Interviewer: The target is 1,4-dihydroxy-2-naphthoyl-CoA hydrolase from Burkholderiales.

Target sequence: MEESSFFEVEKLIRFQHCDPAGIVFYPQYFVLFHELIEDWFGKGLGVDYGSFISSQRLGIPTVHLECNFAAPSKIGDVLTFRLAVRKLGSTSIALSLSACDKDQVRVHVNQTVVLLSLESRQPQPISADLRSRMSSFLVAEQTA

Starting minibinder: GSIEFKASPEGNKLYFEIRFEDYDENELSEKEFAILSALNKIQEELSDYPYELKLKIDPPSSKELSLKIKISGKNADENFEDIADILLEAVKSN

Folding the sequences together gives this model.
Amino acid sequence: MEESSFFEVEKLIRFQHCDPAGIVFYPQYFVLFHELIEDWFGKGLGVDYGSFISSQRLGIPTVHLECNFAAPSKIGDVLTFRLAVRKLGSTSIALSLSACDKDQVRVHVNQTVVLLSLESRQPQPISADLRSRMSSFLVAEQTA
Amino acid sequence: GSIEFKASPEGNKLYFEIRFEDYDENELSEKEFAILSALNKIQEELSDYPYELKLKIDPPSSKELSLKIKISGKNADENFEDIADILLEAVKSN
Repeated sequence: MEESSFFEVEKLIRFQHCDPAGIVFYPQYFVLFHELIEDWFGKGLGVDYGSFISSQRLGIPTVHLECNFAAPSKIGDVLTFRLAVRKLGSTSIALSLSACDKDQVRVHVNQTVVLLSLESRQPQPISADLRSRMSSFLVAEQTA
Repeated sequence: GSIEFKASPEGNKLYFEIRFEDYDENELSEKEFAILSALNKIQEELSDYPYELKLKIDPPSSKELSLKIKISGKNADENFEDIADILLEAVKSN
């Protein structure tokens, strides 16, 4: 049950991410995870995120988020940010996101987003092409 | 708009439910930021204890925001009042 269907980026925790004590400020994790999603679009899916918004007029607003802050991170940490797709619905994408120091999970997020037309503000079916690209990151649920 | 705040200790687990209703999107964003910032203050209060913090956020509409917070740890219940005060102050901030 080994899977390698995930997207990874290493990120340096910088001063701007932290409170005065040098510990990552919780709102900054959501900025970091959004950057991960944008990088996934560009580097993982081959979809330019700017064109997705501005030309295709699509968005992926969050409709559900569960976050586990298991351990603090600090300035200077180099964390592996990982994204996997847990489920692809008709209009929804369920994601698993994490920030880890080697094998230690610092934060884990289960996030569900919906593909939305920015013009009509209505959910849109995930196109066959986009679904195919996202399927490369779909994690099998057969782990015990 | 209206604000609902519930807090209940159950052994070494603390449960908080916060719901904002009938606010505009900018107001909800500010309230979300305030709650997340308060979680950092709570992290400082519990920094010497093993704990786990779980957060659920449900933005079901452009005028509503729901947050559920669960804090689990050996000494969490000893800090219930302080943690609740931190969250409540953030809920009431503008």

Every structure and outcome here is a computed prediction of the interface, not a laboratory measurement.

What happens in the first trial, S37L/N40R/L53I/D58H?

Designer: It ranks far worse than the start. Originally, Ser37 and Asn40 in the binder's first helix rest on target Phe25, Asn40 hydrogen-bonds to target Asp19, and Leu53 in its third strand pairs with target Phe69. Larger helix residues may crowd that surface, but no reliable pose emerges to check this.

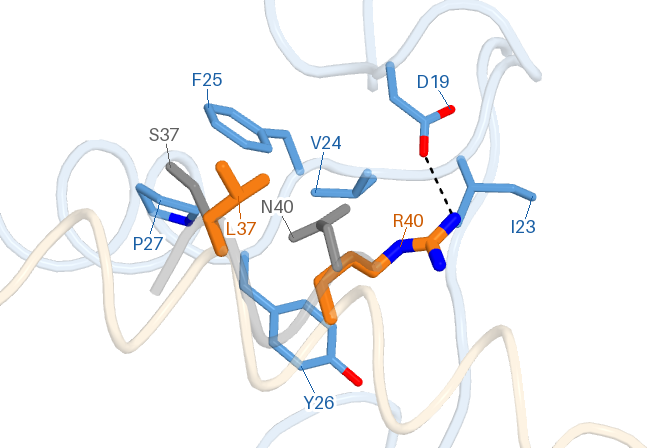
N40R and S37L near target Asp19, Phe25 and Tyr26, with old side chains gray, new ones orange and target residues blue. The close-ups each come from a single predicted structure, whose polar contacts are dashed; some don't hold up in repeat predictions, and the text doesn't count them.

Interviewer: And Q43R/K56V/P59Q?

Designer: That ranks far better and becomes the best design so far. Binder Gln43 hydrogen-bonded to target Tyr26; arginine still lies against that ring, and reaches target Ile23 and a salt bridge with Asp19. Binder Gln59 has the backbone NH that proline lacks, and extends the strand pairing to target Val63. Binder Val56 keeps lysine's contact with target Glu66. The gains look plausible, though none is isolated.

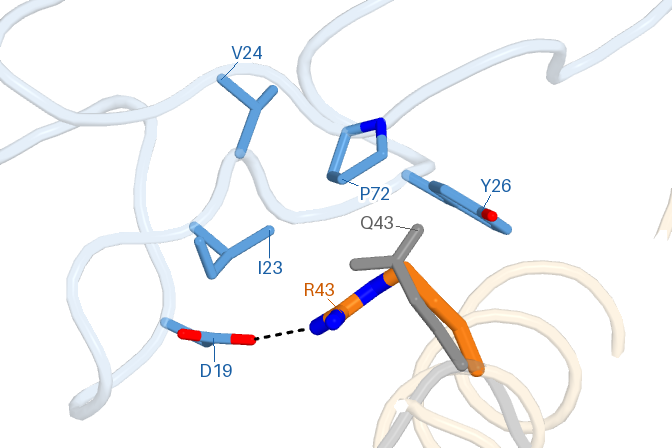
Q43R beside target Asp19, Ile23 and Tyr26.

Interviewer: How does F33Y/N40S/E44N fare?

Designer: It ranks better, so these helix swaps carry forward too. Binder Asn44 turns a like-charge encounter with target Asp19 into a hydrogen bond, probably a relief. Ser40 gives up its own bond to that aspartate but keeps the one to target Tyr26's backbone. Binder Tyr33 holds target Pro27 while losing Phe25, and binder Arg43 adds a bond to target Val24's backbone.

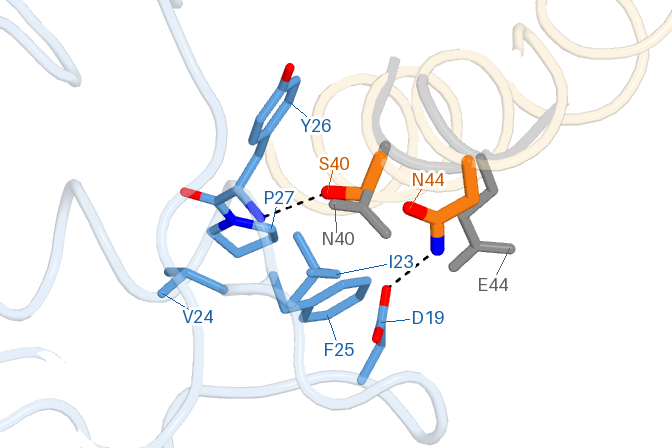
N40S and E44N near target Asp19, Phe25 and Tyr26.

Interviewer: What about R43I/L55W/V56F?

Designer: It ranks far worse than the best design so far. Isoleucine cannot replace binder Arg43's salt bridge, and large rings enter the strand where it met target Glu66 and Cys67. The predicted pose is too uncertain to single out a cause.

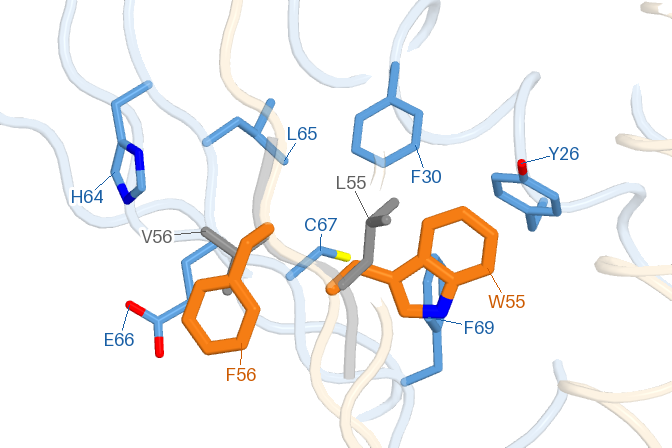
L55W and V56F near target Glu66, Cys67 and Phe69.

Interviewer: Next, S37A/R43W/L53F/I57Y?

Designer: The result ranks far worse. Binder Phe53 and Tyr57 preserve the strand pairing, and Ala37 still touches target Phe25. Binder Trp43 lies against target Tyr26, Ala71 and Pro72, without arginine's bonds to Asp19 and Val24. Extra hydrophobic contact apparently doesn't compensate.

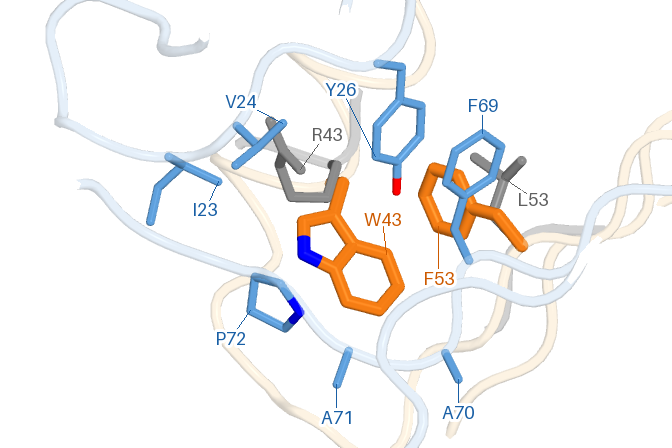
R43W and L53F near target Tyr26, Phe69 and Pro72.

Interviewer: How about E32D/L36F/N44V?

Designer: This ranks far worse too. In the binder helix, Asp32 loses a marginal contact, and Phe36 covers target Pro27 and Phe30 as leucine did. Valine cannot make binder Asn44's hydrogen bond to target Asp19, and binder Arg43's salt bridge also goes, suggesting these neighbours work together.

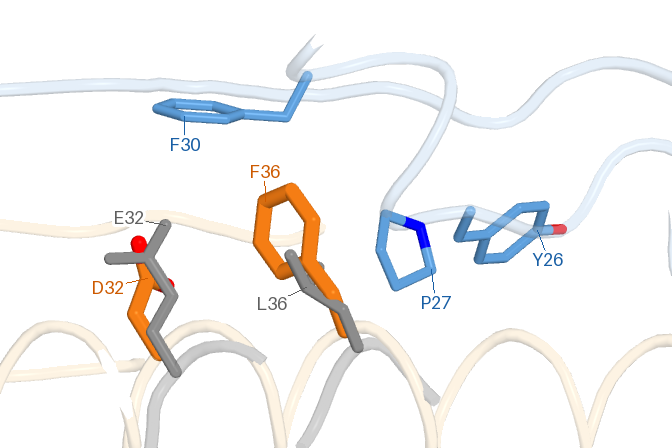
L36F and E32D near target Pro27 and Phe30.

Interviewer: And E27Q/E32T/Y33V/A76V?

Designer: It ranks better and is now the best design so far. Binder Val33 retains the contact with target Pro27, while the other swapped residues make no lasting contact. Elsewhere, binder Leu36 reaches target Tyr26, and the binder's loop residue Tyr49 gains hydrogen bonds to that tyrosine and target Phe69's backbone. Perhaps the binder settles differently, but the swaps' own contacts don't explain it.

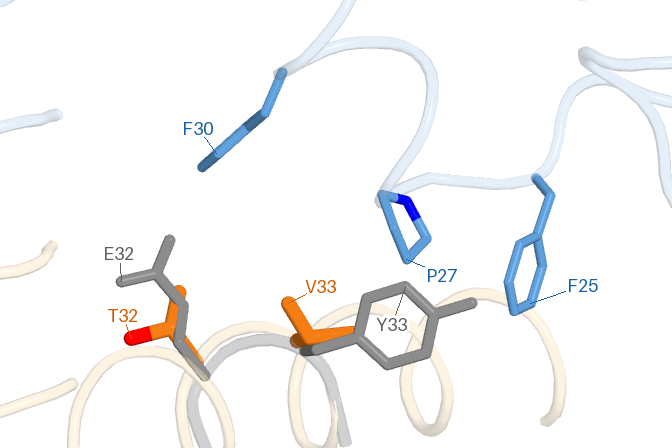
Y33V and E32T near target Phe25, Pro27 and Phe30.

Interviewer: What does L36S/V56H/D58N do?

Designer: It ranks far worse. Binder Leu36 nestled among target Tyr26, Pro27, Phe30 and Phe69; small, polar serine touches only the proline, probably leaving that hydrophobic patch underfilled. Binder His56 still meets target Glu66, but Asn58 loses aspartate's hydrogen bond to target His64, and the Arg43 salt bridge disappears.

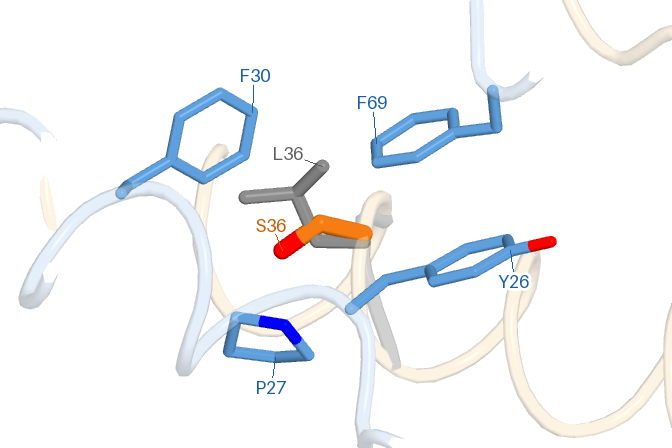
L36S among target Tyr26, Pro27, Phe30 and Phe69.

Interviewer: Then R43L/K54Q/Q59I?

Designer: That one ranks worse. Binder Leu43 keeps only the packing against target Tyr26, giving up arginine's polar bonds, which may be the main cost. Along the binder strand, Gln54 gains contact with target Asn68, and Ile59 preserves the backbone bond to target Val63.

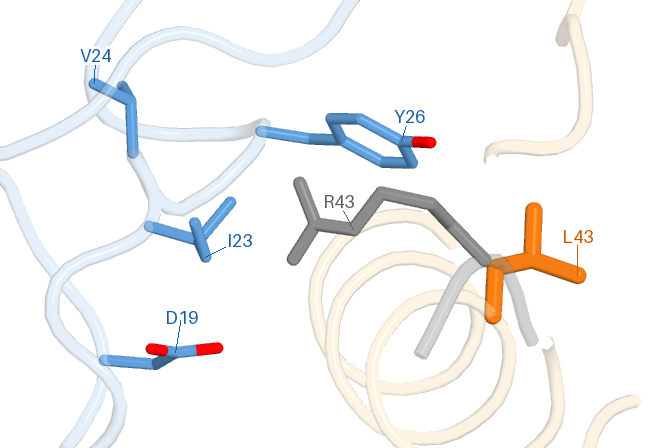
R43L beside target Asp19, Ile23 and Tyr26.

Interviewer: Where does L36H/L55I/I57V land?

Designer: It ranks far worse. The binder's Ile55 and Val57 maintain the strand pairing, but its more polar His36 loses target Tyr26 and Phe69. Binder Tyr49's hydrogen bonds vanish too, so the whole aromatic patch may be less well fitted.

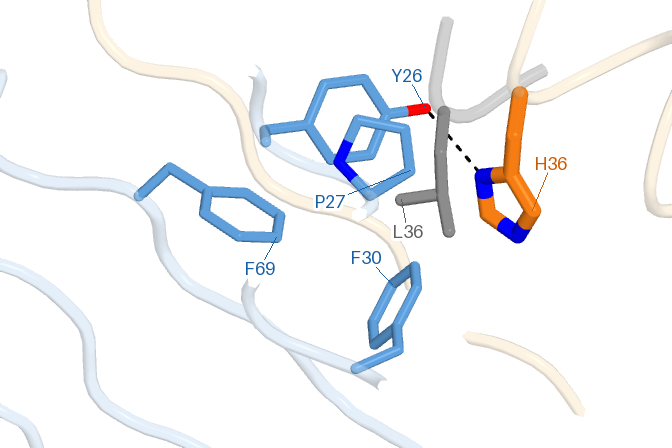
L36H near target Tyr26, Phe30 and Phe69.

Interviewer: And L39Y/N44K/V56N/D58E?

Designer: The combination ranks far worse, even though binder Lys44 forms a salt bridge with target Asp19. Binder Tyr39 and Asn56 keep their predecessors' partners, target Tyr26 and Glu66. The longer Glu58 only grazes target His64, and binder Tyr49 loses its hydrogen bonds, which may outweigh the new charge pair.

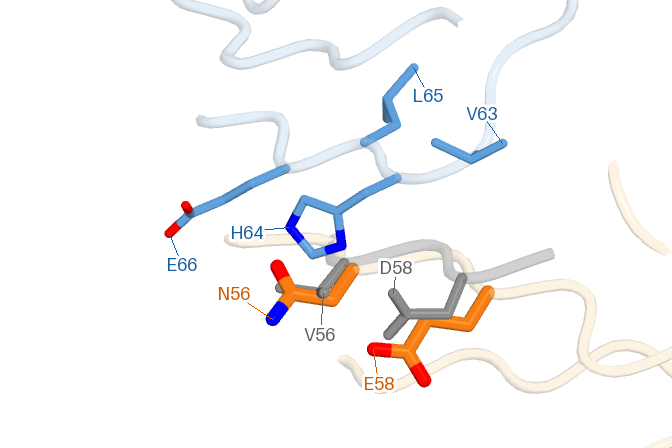
V56N and D58E near target His64 and Glu66.

Interviewer: How does E25D/S37A/L55H compare?

Designer: It ranks far worse. Binder Glu25 made a salt bridge with target Arg121, which the shorter aspartate misses. Ala37 stays on target Phe25, but binder His55 loses leucine's backbone bond to target Cys67. Since histidine could make that same bond, the strand has probably shifted.

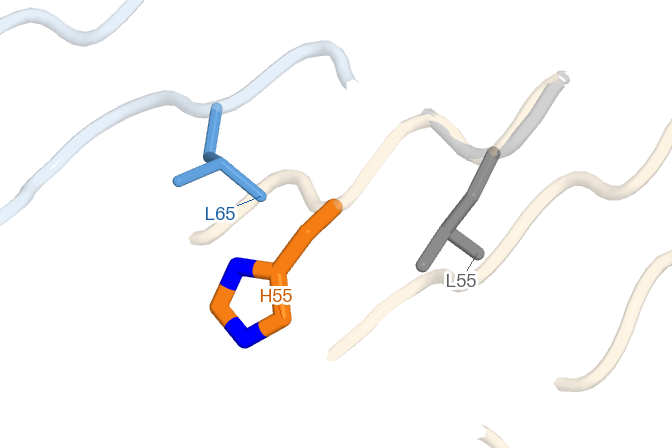
L55H near target Leu65, with the old binder laid onto the new pose.

Interviewer: What about S40N/I57S/S62K?

Designer: This trial ranks worse. Binder Asn40 regains its hydrogen bond to target Asp19, while Ser57 keeps the strand pairing but loses isoleucine's packing against target Leu65. Lys62, at a previously uninvolved binder loop position, brings positive charge near target Arg121. Either drawback could matter.

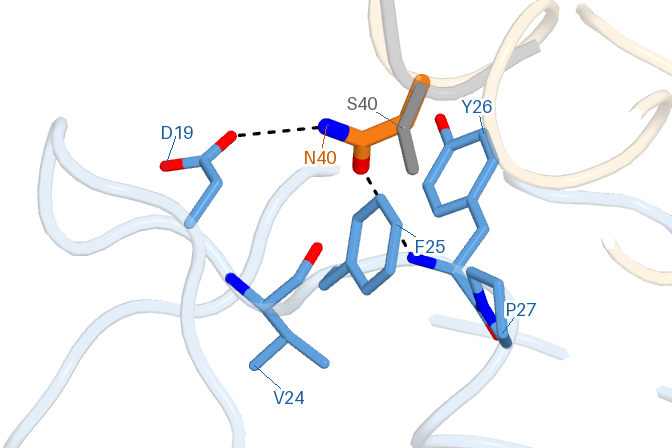
S40N beside target Asp19, Phe25 and Tyr26.

Interviewer: And L39N/L55A/I57V?

Designer: Together they rank far worse. Binder Asn39 adds a bond to target Tyr26's backbone, but its neighbour Ser40 loses its own, and the salt bridge to target Arg121 goes. Binder Ala55 and Val57 still pair with target Cys67 and Leu65, though their smaller side chains may leave gaps.

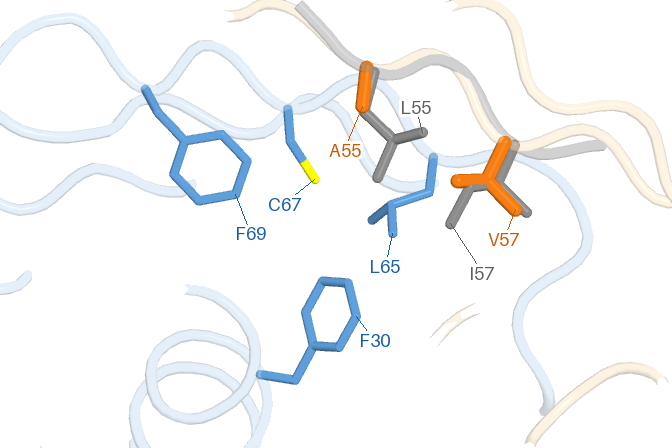
L55A and I57V near target Leu65, Cys67 and Phe69.

Interviewer: What comes of L36I/L39V/R43N?

Designer: It ranks far worse. Binder Ile36 loses target Phe69, Val39 stays on target Tyr26, and Asn43 bonds to that tyrosine instead of reaching target Asp19. Isoleucine and valine also suit helices less well than leucine, which might contribute.

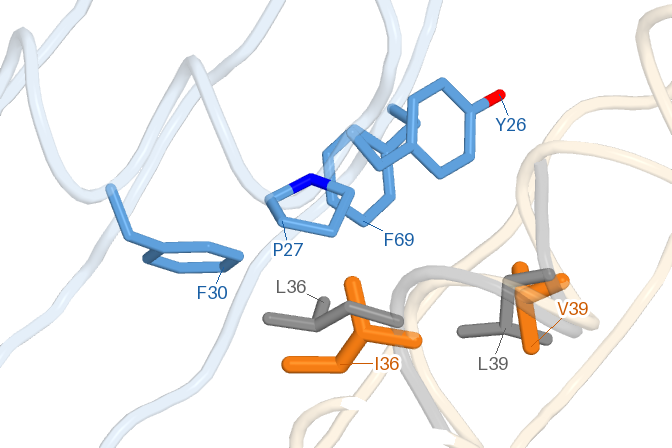
L36I and L39V near target Tyr26, Phe30 and Phe69.

Interviewer: How about L36F/L53E/L55M?

Designer: That ranks far worse. Binder Phe36 adds contact with target Cys67, and Met55 keeps the strand bond. Binder Glu53 hydrogen-bonds to target Tyr26 but puts charge where leucine lay against aromatic rings, probably a burial cost. Binder Arg43 also loses its salt bridge.

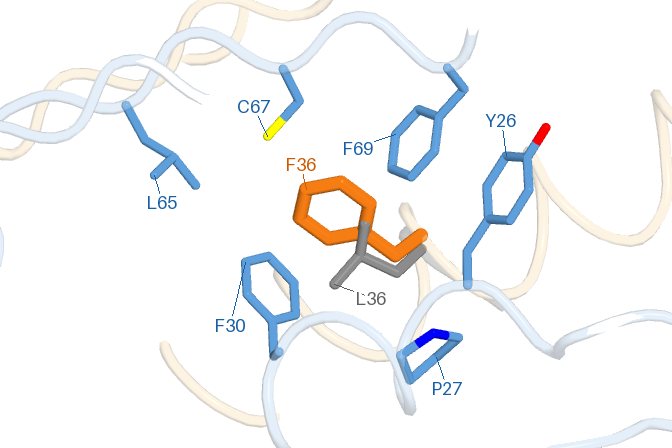
L36F among target Tyr26, Phe30, Cys67 and Phe69.

Interviewer: And N44E/Y49K/V56S?

Designer: It ranks worse. Binder Tyr49 lay along target Phe69 through Pro72, combining ring packing with hydrogen bonds; lysine holds none of that. Binder Glu44 loses the bond to target Asp19, and Ser56 only brushes the target strand. All are plausible costs.

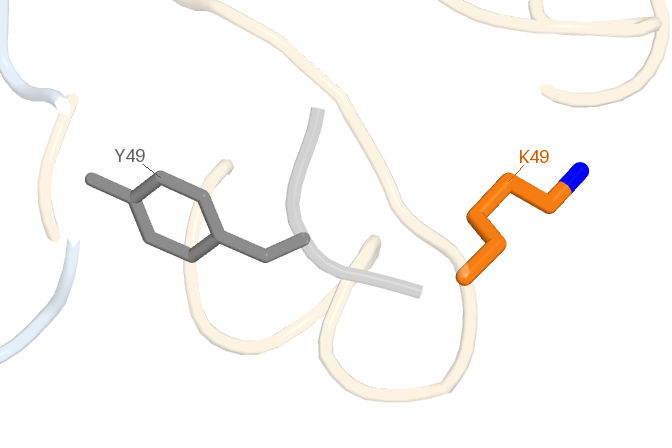
Y49K, with the old binder laid onto the new pose and no target residue close enough to draw.

Interviewer: What about L36F/Y49M/I57M?

Designer: It ranks far worse. Binder Phe36 and Met57 keep their predecessors' partners, while Met49 loses all of tyrosine's. That loss is the visible suspect, but the trial with lysine there falls less, so the other swaps may add costs the contacts don't show.

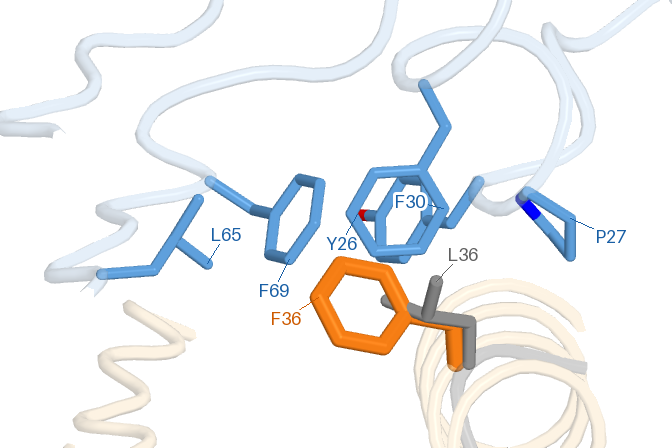
L36F among target Tyr26, Pro27, Phe30 and Phe69.

Interviewer: Which design is best overall?

Designer: The one from the seventh trial, carrying E27Q/E32T/F33V/N40S/Q43R/E44N/K56V/P59Q/A76V relative to the start. It ranks far better than the starting design, with a confidently predicted interface.

Final sequence: GSIEFKASPEGNKLYFEIRFEDYDENQLSEKTVAILSALSKIRNELSDYPYELKLVIDQPSSKELSLKIKISGKNVDENFEDIADILLEAVKSN

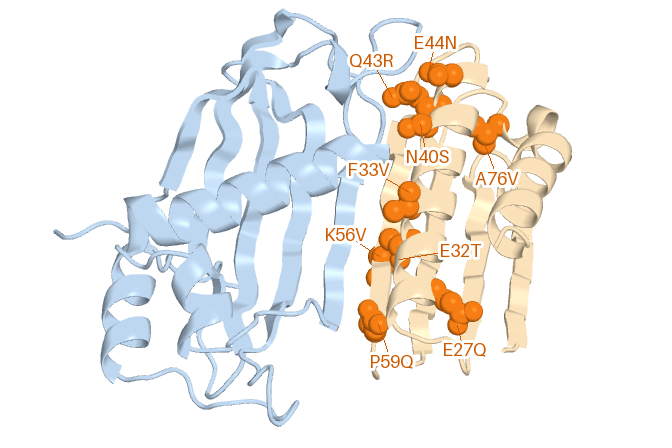
The final complex, target pale blue and binder pale orange, with side chains that differ from the start as orange spheres.

Interviewer: So what does this target want from a binder?

Designer: The predictions favor a strand and a helix working together. Binder Leu53, Leu55, Ile57 and Gln59 pair their backbones with target Phe69, Cys67, Leu65 and Val63, with medium hydrophobic side chains at 53, 55 and 57. On the binder helix, Leu36 and Leu39 cover the patch around target Tyr26, beside a small Ser40. Binder Arg43 and neutral, polar Asn44 engage target Asp19. Binder Tyr49 adds ring packing and hydrogen bonds, while Glu25 and Asp58 meet target Arg121 and His64.

The predictions discourage like charges near target Asp19 or Arg121, proline in the pairing strand, polar or bulky replacements for the interface leucines, and giving up binder Arg43 or Tyr49. Because the swaps come in groups, these preferences remain inferences.